# Antibody Fv variants against ribosomal protein uL23

The target is large ribosomal subunit protein uL23 from Lentisphaerota: MRSAFDIIIAPVVTEKCNALIAEQKYTFKVRTDAEKIEIGRAIEELFKVKVKSVNVLNYQGKAKRAGRSMKTGRRSDWKKAVVTLSEGSIEII

The starting antibody Fv: VH: EVQLVESGGGLVQPGRSLRLSCTASGFTFSKSFMDWVRQAPGKGLEWVAEIRNKANNYHTEYAESVKGRFTISRDDSKSIVYLQMNSLRTEDTALYYCTRRPHRFTESGLLQRFDVWGKGTTVTVSS VL: DIQMTQSPSSVSASVGDRVTITCRASQSVYSNLNWYQQKPGKAPKLLIYKASNLASGVPSRFSGSGSGTDFTLTISSLQPEDFASYFCQQVASSTFTFGGGTKVEME

Structure prediction before any mutation:
Amino acid sequence: MRSAFDIIIAPVVTEKCNALIAEQKYTFKVRTDAEKIEIGRAIEELFKVKVKSVNVLNYQGKAKRAGRSMKTGRRSDWKKAVVTLSEGSIEII
Amino acid sequence: EVQLVESGGGLVQPGRSLRLSCTASGFTFSKSFMDWVRQAPGKGLEWVAEIRNKANNYHTEYAESVKGRFTISRDDSKSIVYLQMNSLRTEDTALYYCTRRPHRFTESGLLQRFDVWGKGTTVTVSS
Amino acid sequence: DIQMTQSPSSVSASVGDRVTITCRASQSVYSNLNWYQQKPGKAPKLLIYKASNLASGVPSRFSGSGSGTDFTLTISSLQPEDFASYFCQQVASSTFTFGGGTKVEME
């Protein structure tokens, strides 16, 4: 089992994600190869909470502009996890 | 100004109990994690115990050397963290520091460090 | 428990010297490693967190590097106030273990 610090990368902090906190739902950027069970265990270890469910979404990295040239670059793919807690809370920001 | 002030140390016999206190000021105590770290005379640092905030269900953890004998607790209304030390042994002789541990989850990941320390209170366990 | 092995246990140095202290973890702690300075009779002071980030107010002559199991604290040009003991600490698990310390002494 990988370290929980390696699996959970960062919080996703948007107005929509913040509104979900009232429903005990927390959104994280996670490693792209992380699975639901592994994510749930990592959150419980890091924050000493109880996880009810984990939903994951995979995102393809967005193309970014490199000026007006024909050259383009892409940001890395990333995975988002929405973690629902049954017990406890997580303070973000 | 952020301050941590420990008290309650002293000379006790093996097998006896002692309760340490740490009074905090200058920051939002109820949101912080708090830890005890000890240092035996002429020795290095040893983490002893943690207590988390309400959001983390006041979770506690203990070093194996003290598990079952020591109990960490906190009173958020008074901004005090406690260490109840039962069944003291001579190897518990040390200077006991109270320390604050910010637990911040940022775009750089989880940042943990002991950023504020008290001056410590001395516990001597001797026959 | 993650064991932290610090070396050397002491070093004799002069003002202006470059001092290097190492810390090895018994298993990967990724970048979850802190460095502390402790002067005689004083509480420890945080120098570096997350392997390489200087804490507020720490002079730039201090630097940290490493990841995984091997970490280094470097003082690029030793100053009189830097004679002290230095400790690494892992914060990658449910228990937080310190290295045994390195005493930096005046030659």

Binder residues carry H: for the heavy chain or L: for the light chain, and target residues have no prefix. Numbering is sequential along each chain. Nothing here is measured in a lab: the structures are computed, and so is every effect.

The site includes a hydrophobic patch, formed by I8, I9, A10, P11, F28 and F47, against which H:F105 of CDR-H3 rests in the starting design. CDR-H2 meets the helical residues L46 and F47 and the loop residues K48 and S89. The light chain's CDR-L1 lies against S3, F5 and D6, near the target's N terminus.

Each mutant is compared with its parent, the best design up to that point.

## H:A55→Y

The predicted effect of H:A55→Y on binding is neutral. This CDR-H2 position makes a backbone-to-backbone hydrogen bond with S89, whether it holds alanine or tyrosine. Such a bond needs no particular side chain, and the added ring finds no new partner. The starting design remains the parent.

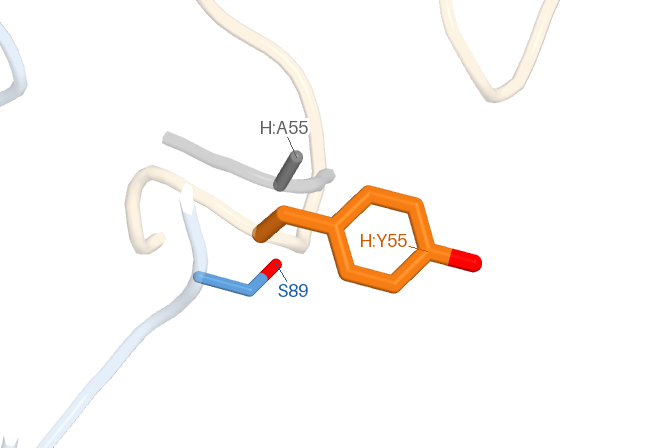
H:A55→Y beside S89, with the old side chain in gray, the new one in orange and the target in blue. In every panel, a dashed line is a polar contact in that particular model; a bond that most other predictions lack is treated as absent in the text.

## H:H59→Y, H:F105→S and L:A92→F

With H:H59→Y, H:F105→S and L:A92→F, the binder is predicted to bind less readily. In the parent, H:H59 lies against K48, H:F105 covers the hydrophobic patch, and L:A92 grazes S3 and F5. The mutant cannot be placed reliably on the target, so its contacts are unknown. A small, polar serine would plausibly leave the patch uncovered, but the other changes may share the blame. None is kept.

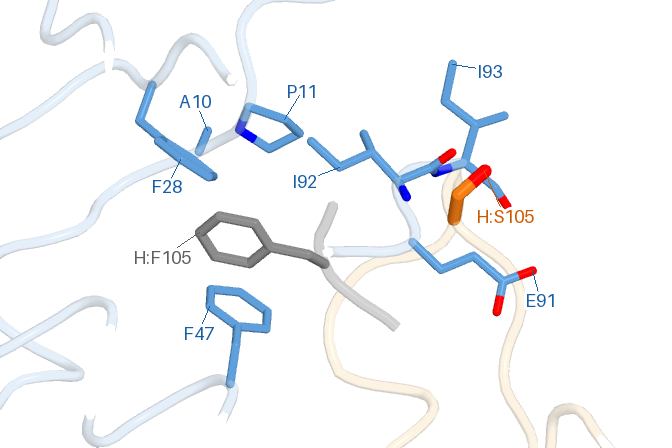
H:F105→S laid onto the parent's pose, among target residues including A10, P11, F28 and F47.

## H:R52→W, L:V91→I and L:F96→Y

If H:R52→W, L:V91→I and L:F96→Y are applied, binding is expected to go down. H:R52 hydrogen-bonds to the L46 backbone and lies against K48, despite their like charges. In CDR-L3, L:V91 only brushes F5, and L:F96 has no consistent target contact. The modelled complex is too uncertain to show which change does the harm, and the parent stands.

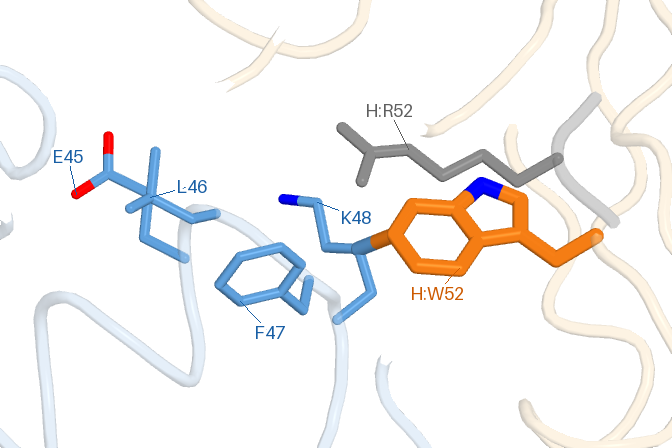
H:R52→W beside target residues E45, L46, F47 and K48.

## H:A55→K and L:A92→G

The computed effect of H:A55→K with L:A92→G is neutral. Lysine gives up the backbone bond to S89 and only skims G88 and S89, while neighboring H:N56 loses its packing against F47. Glycine keeps alanine's faint contact with F5 but not the one with S3. These contacts appear to contribute little, and neither change is carried forward.

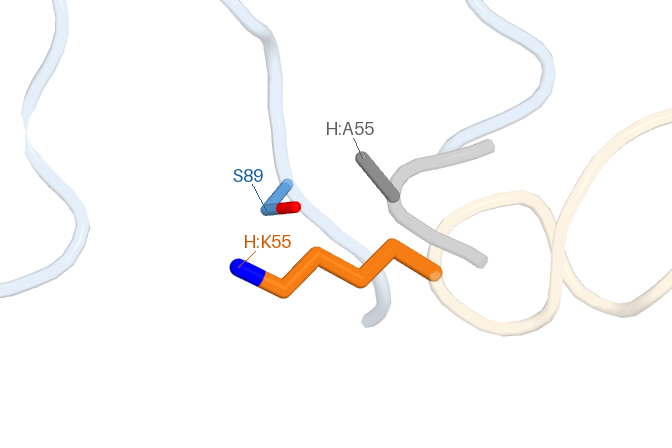
H:A55→K next to target residue S89.

## H:N56→S, H:H59→Q and H:R104→W

Carrying H:N56→S, H:H59→Q and H:R104→W, the binder is expected to bind less readily. The parent sets H:N56 against F47 and H:H59 against K48, with H:R104 just reaching I93. No dependable arrangement emerges for the mutant. Weaker CDR-H2 packing and the bulk of tryptophan in CDR-H3 are both possible causes. The parent is retained.

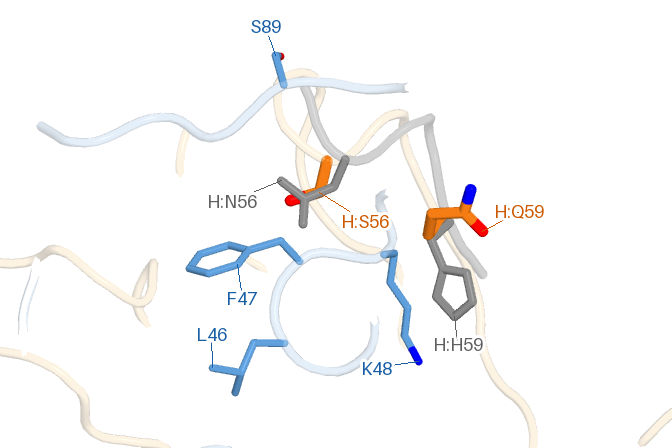
H:N56→S and H:H59→Q with target residues L46, F47, K48 and S89.

## H:R52→Q, H:F105→E and L:Y30→R

If H:R52→Q, H:F105→E and L:Y30→R are made together, predicted binding falls. They replace the residues that bond to the L46 backbone, cover the hydrophobic patch and rest against S3 and D6, respectively. Burying a glutamate among nonpolar side chains is usually costly, which makes H:F105→E a reasonable suspect, but the mutant has no trustworthy structure to confirm it. The changes are dropped.

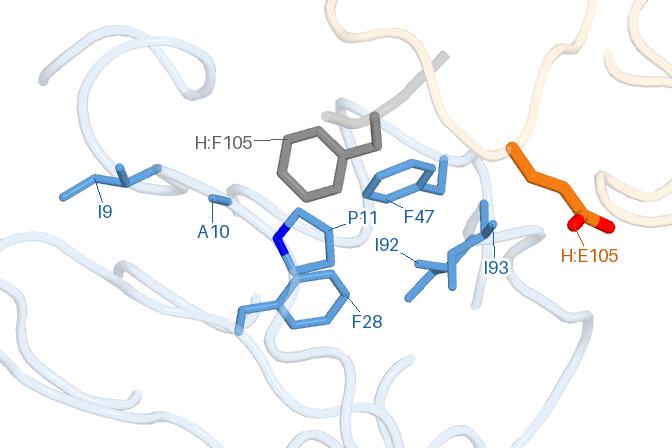
H:F105→E laid onto the parent's pose, near target residues including I9, A10, P11, F28 and F47.

## H:R52→W, H:R101→M and H:F105→M

The predicted effect of H:R52→W, H:R101→M and H:F105→M is negative. The set alters both the contact with L46 and K48 and the contact with the hydrophobic patch. H:R101 has no lasting partner on the target, though it could help shape CDR-H3. With the mutant's placement unresolved, the loss cannot be assigned to one change. The parent stays.

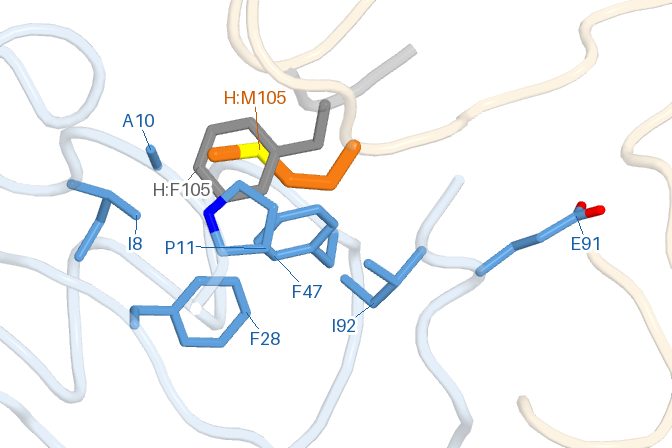
H:F105→M among target residues I8, A10, P11, F28, F47, E91 and I92.

## H:A55→L and H:N57→I

With H:A55→L and H:N57→I, the modelled binder engages the target less readily. In the parent, H:A55 bonds to S89 through its backbone, and H:N57 hydrogen-bonds to the backbone of K48. The mutant's contacts cannot be read with confidence. Since position 55 tolerates tyrosine and lysine, the likelier cause is the isoleucine, whose side chain cannot form hydrogen bonds. Neither change is kept.

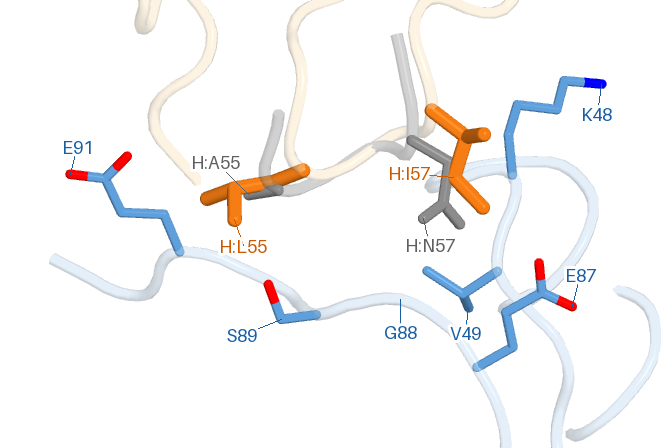
H:A55→L and H:N57→I near target residues K48, V49, E87, G88, S89 and E91.

## L:Y30→P

If L:Y30→P is applied, binding is predicted to stay flat. Tyrosine lies against S3 and D6, whereas proline makes only a glancing contact with D6. The ring's packing therefore seems dispensable in this parent, which is retained with its tyrosine.

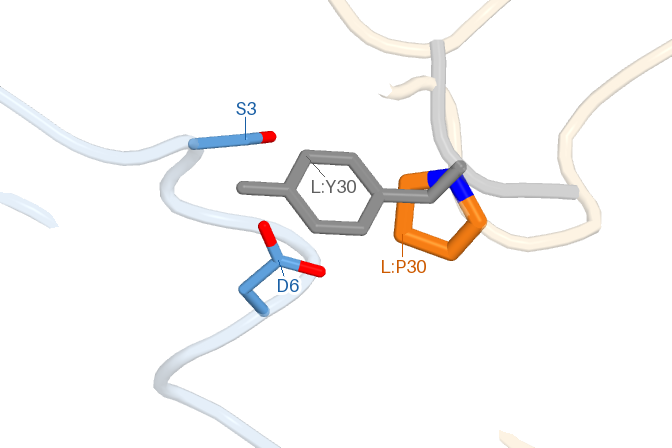
L:Y30→P beside target residues S3 and D6.

## H:S32→K, H:R52→W and H:E107→S

The computed effect of H:S32→K, H:R52→W and H:E107→S is negative. H:S32 in CDR-H1 makes no regular contact and H:E107 only grazes A10, so H:R52, with its bond to L46, is the most engaged of the residues replaced. That points tentatively to position 52, although the mutant settles into no clear binding mode. The starting design is still the parent.

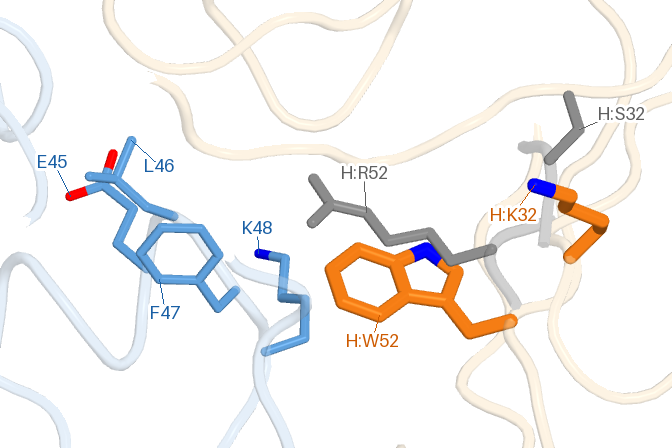
H:R52→W and H:S32→K with target residues E45, L46, F47 and K48.

## H:F105→M

Given H:F105→M alone, the binder is predicted to bind more readily. Methionine keeps the contacts with I8, P11, F28 and F47, gives up I9 and A10, and reaches I92. Its backbone now hydrogen-bonds to that of I93. Nearby, H:H103 gains a hydrogen bond to the L46 backbone, and H:T106 comes to rest against I93.

A flexible hydrophobic side chain may fill the patch while letting CDR-H3 sit closer to the target's C terminus than a rigid ring allows. The earlier loss with this methionine thus probably involves its companions, H:R52→W and H:R101→M. This mutant becomes the parent.

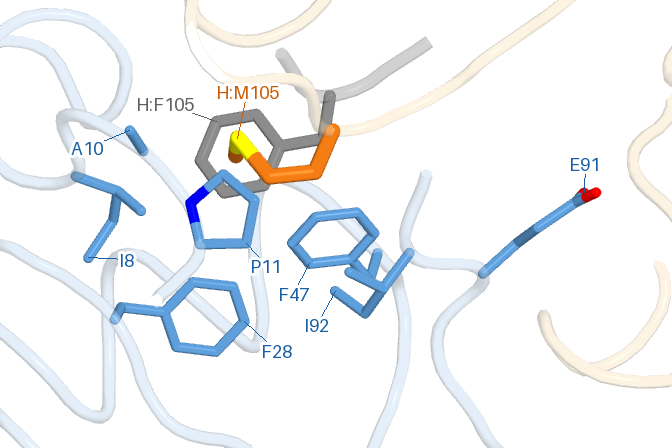
H:F105→M with target residues including I8, P11, F28, F47 and I92.

## H:T106→S, H:L110→N and L:A92→G

If H:T106→S, H:L110→N and L:A92→G are applied, binding is expected to drop sharply. In the parent, H:T106 meets I93, H:L110 lies against F5, and L:A92 brushes S3 and F5. The mutant yields no credible complex. L:A92→G appears earlier in a neutral mutant, so suspicion falls on the heavy chain: asparagine is a poor partner for the F5 ring, and serine lacks threonine's methyl group for I93. The set is discarded.

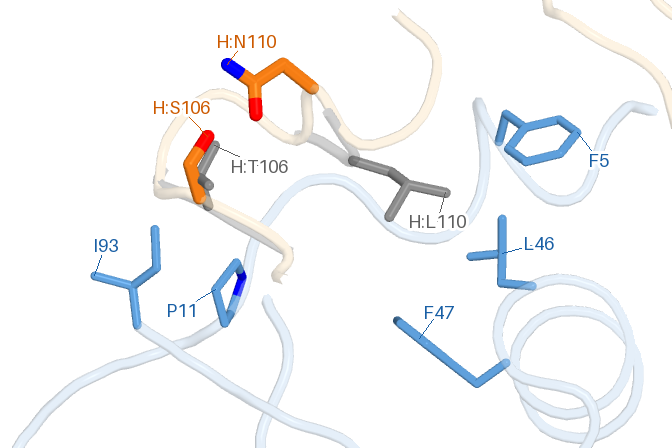
H:T106→S and H:L110→N with target residues F5, P11, L46, F47 and I93.

## H:R104→S and L:N32→Q

The predicted effect of H:R104→S with L:N32→Q is positive. Arginine lies against I93, while the smaller serine contacts both E91 and I93. Glutamine keeps asparagine's contact with F5, and nearby L:Y30 gains a hydrogen bond to D6. In exchange, H:M105 loses I8 and F28, and H:T106 loses I93.

The gain could come from a closer fit along the target's C terminus, a better seated CDR-L1, or both. The two changes pass together into the new parent.

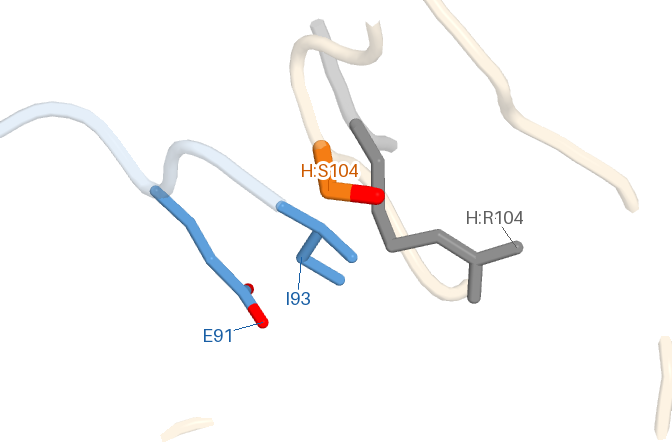
H:R104→S beside target residues E91 and I93.

## H:R52→W

With H:R52→W alone, the binder is expected to bind less readily. Tryptophan lies against F47 and K48 but lacks arginine's hydrogen bond to the L46 backbone. Elsewhere, H:S104 gains a hydrogen bond to E91 and H:M105 regains F28. In this setting, the lost bond or the ring's bulk apparently outweighs those additions. The parent is unchanged.

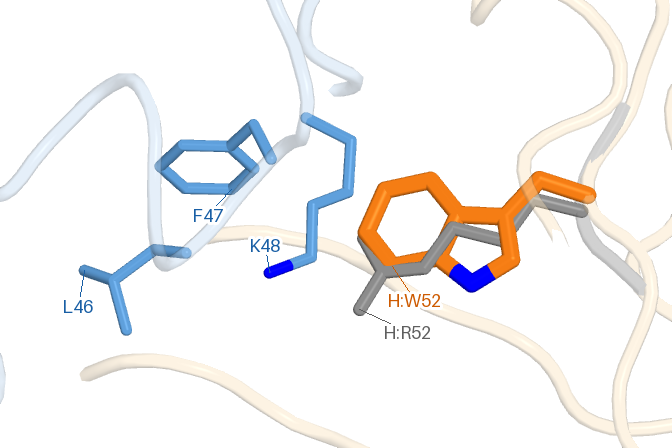
H:R52→W against target residues L46, F47 and K48.

## H:N53→K and H:S104→R

If H:N53→K and H:S104→R are introduced, computed binding goes down. Position 53, previously without a stable contact, forms a salt bridge with E91. The restored arginine also pairs with E91 while keeping serine's packing against E91 and I93, and H:N56 gains a hydrogen bond to the F47 backbone.

These added contacts do not explain the loss. Salt bridges at a protein surface often fail to repay the cost of shedding water and immobilizing long side chains, which may apply here. The parent stands.

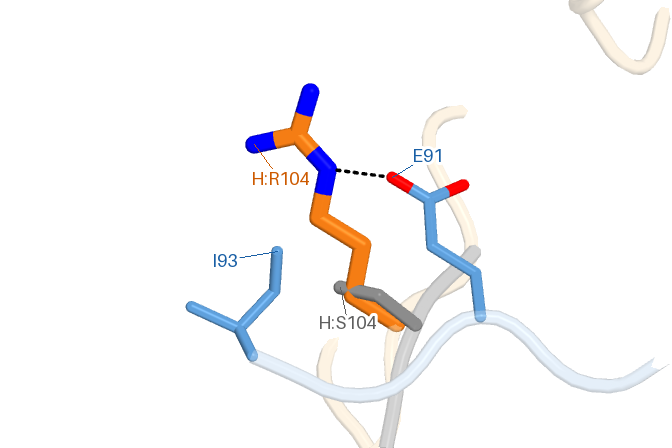
H:S104→R beside target residues E91 and I93.

## H:F33→N, H:R52→W and H:N53→K

The predicted effect of H:F33→N, H:R52→W and H:N53→K is positive. Tryptophan again trades the L46 bond for packing against F47, keeping K48. Lysine this time only brushes S89, with no salt bridge. H:N56 gains a hydrogen bond to the F47 backbone, and H:N57 loses its packing against E87. Position 33 in CDR-H1 has no persistent target contact before or after.

Since tryptophan alone is unfavorable in the same parent, its companions evidently matter. Removing the H:F33 ring might make room for it, but the contacts do not show this, and no mutant separates that change from H:N53→K. All three are kept.

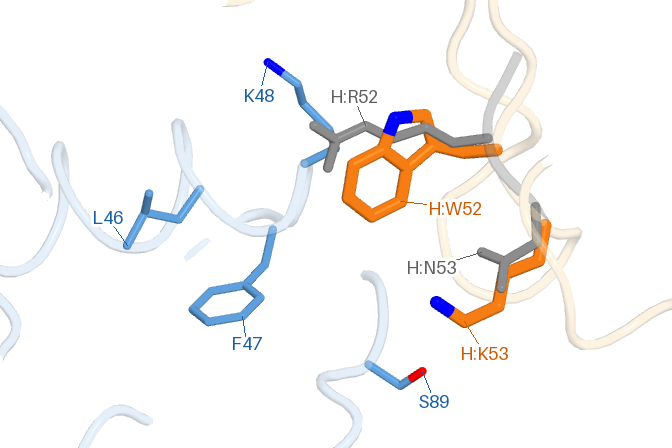
H:R52→W and H:N53→K with target residues L46, F47, K48 and S89.

## The best design and what the target wants

This last mutant ranks highest, with a confidently modelled interface and predicted binding far better than the start's. It carries H:F33→N, H:R52→W, H:N53→K, H:R104→S, H:F105→M and L:N32→Q.

Its sequence: VH: EVQLVESGGGLVQPGRSLRLSCTASGFTFSKSNMDWVRQAPGKGLEWVAEIWKKANNYHTEYAESVKGRFTISRDDSKSIVYLQMNSLRTEDTALYYCTRRPHSMTESGLLQRFDVWGKGTTVTVSS VL: DIQMTQSPSSVSASVGDRVTITCRASQSVYSQLNWYQQKPGKAPKLLIYKASNLASGVPSRFSGSGSGTDFTLTISSLQPEDFASYFCQQVASSTFTFGGGTKVEME

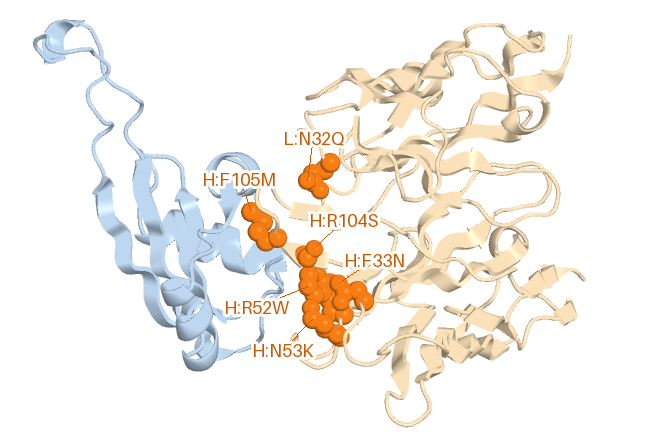
The final complex, with the target in pale blue, the binder in pale orange and the side chains that differ from the start as orange spheres.

The predictions favor a flexible hydrophobic side chain at heavy position 105, the only place where a lone change improves the design. In the final complex, H:M105 contacts A10, P11, F47 and I92, and its backbone bonds to those of E91 and I93. Beside it, the favored designs have a small polar H:S104 against E91 and I93, and H:H103 bonding to the L46 backbone while resting on F47.

In CDR-H2, the predictions favor keeping polar partners: H:N56 for the backbones of F47 and S89, and H:N57 for E87. H:H59 lies along K48, and H:W52 covers F47 and K48, though tryptophan is favored only in the company of H:N33 and H:K53. At the target's N terminus, F5 is surrounded by hydrophobic H:L110, L:Q32 and L:Y30, which also bonds to D6. Heavy position 55 and light position 30 tolerate substitution in the starting design, without gain.

The predictions argue against polar or charged replacements at heavy positions 105 and 110 and a nonpolar one at 57, although each is seen only alongside other changes. They also disfavor H:R52→W on its own, and give no support to adding positive charges just to pair with E91.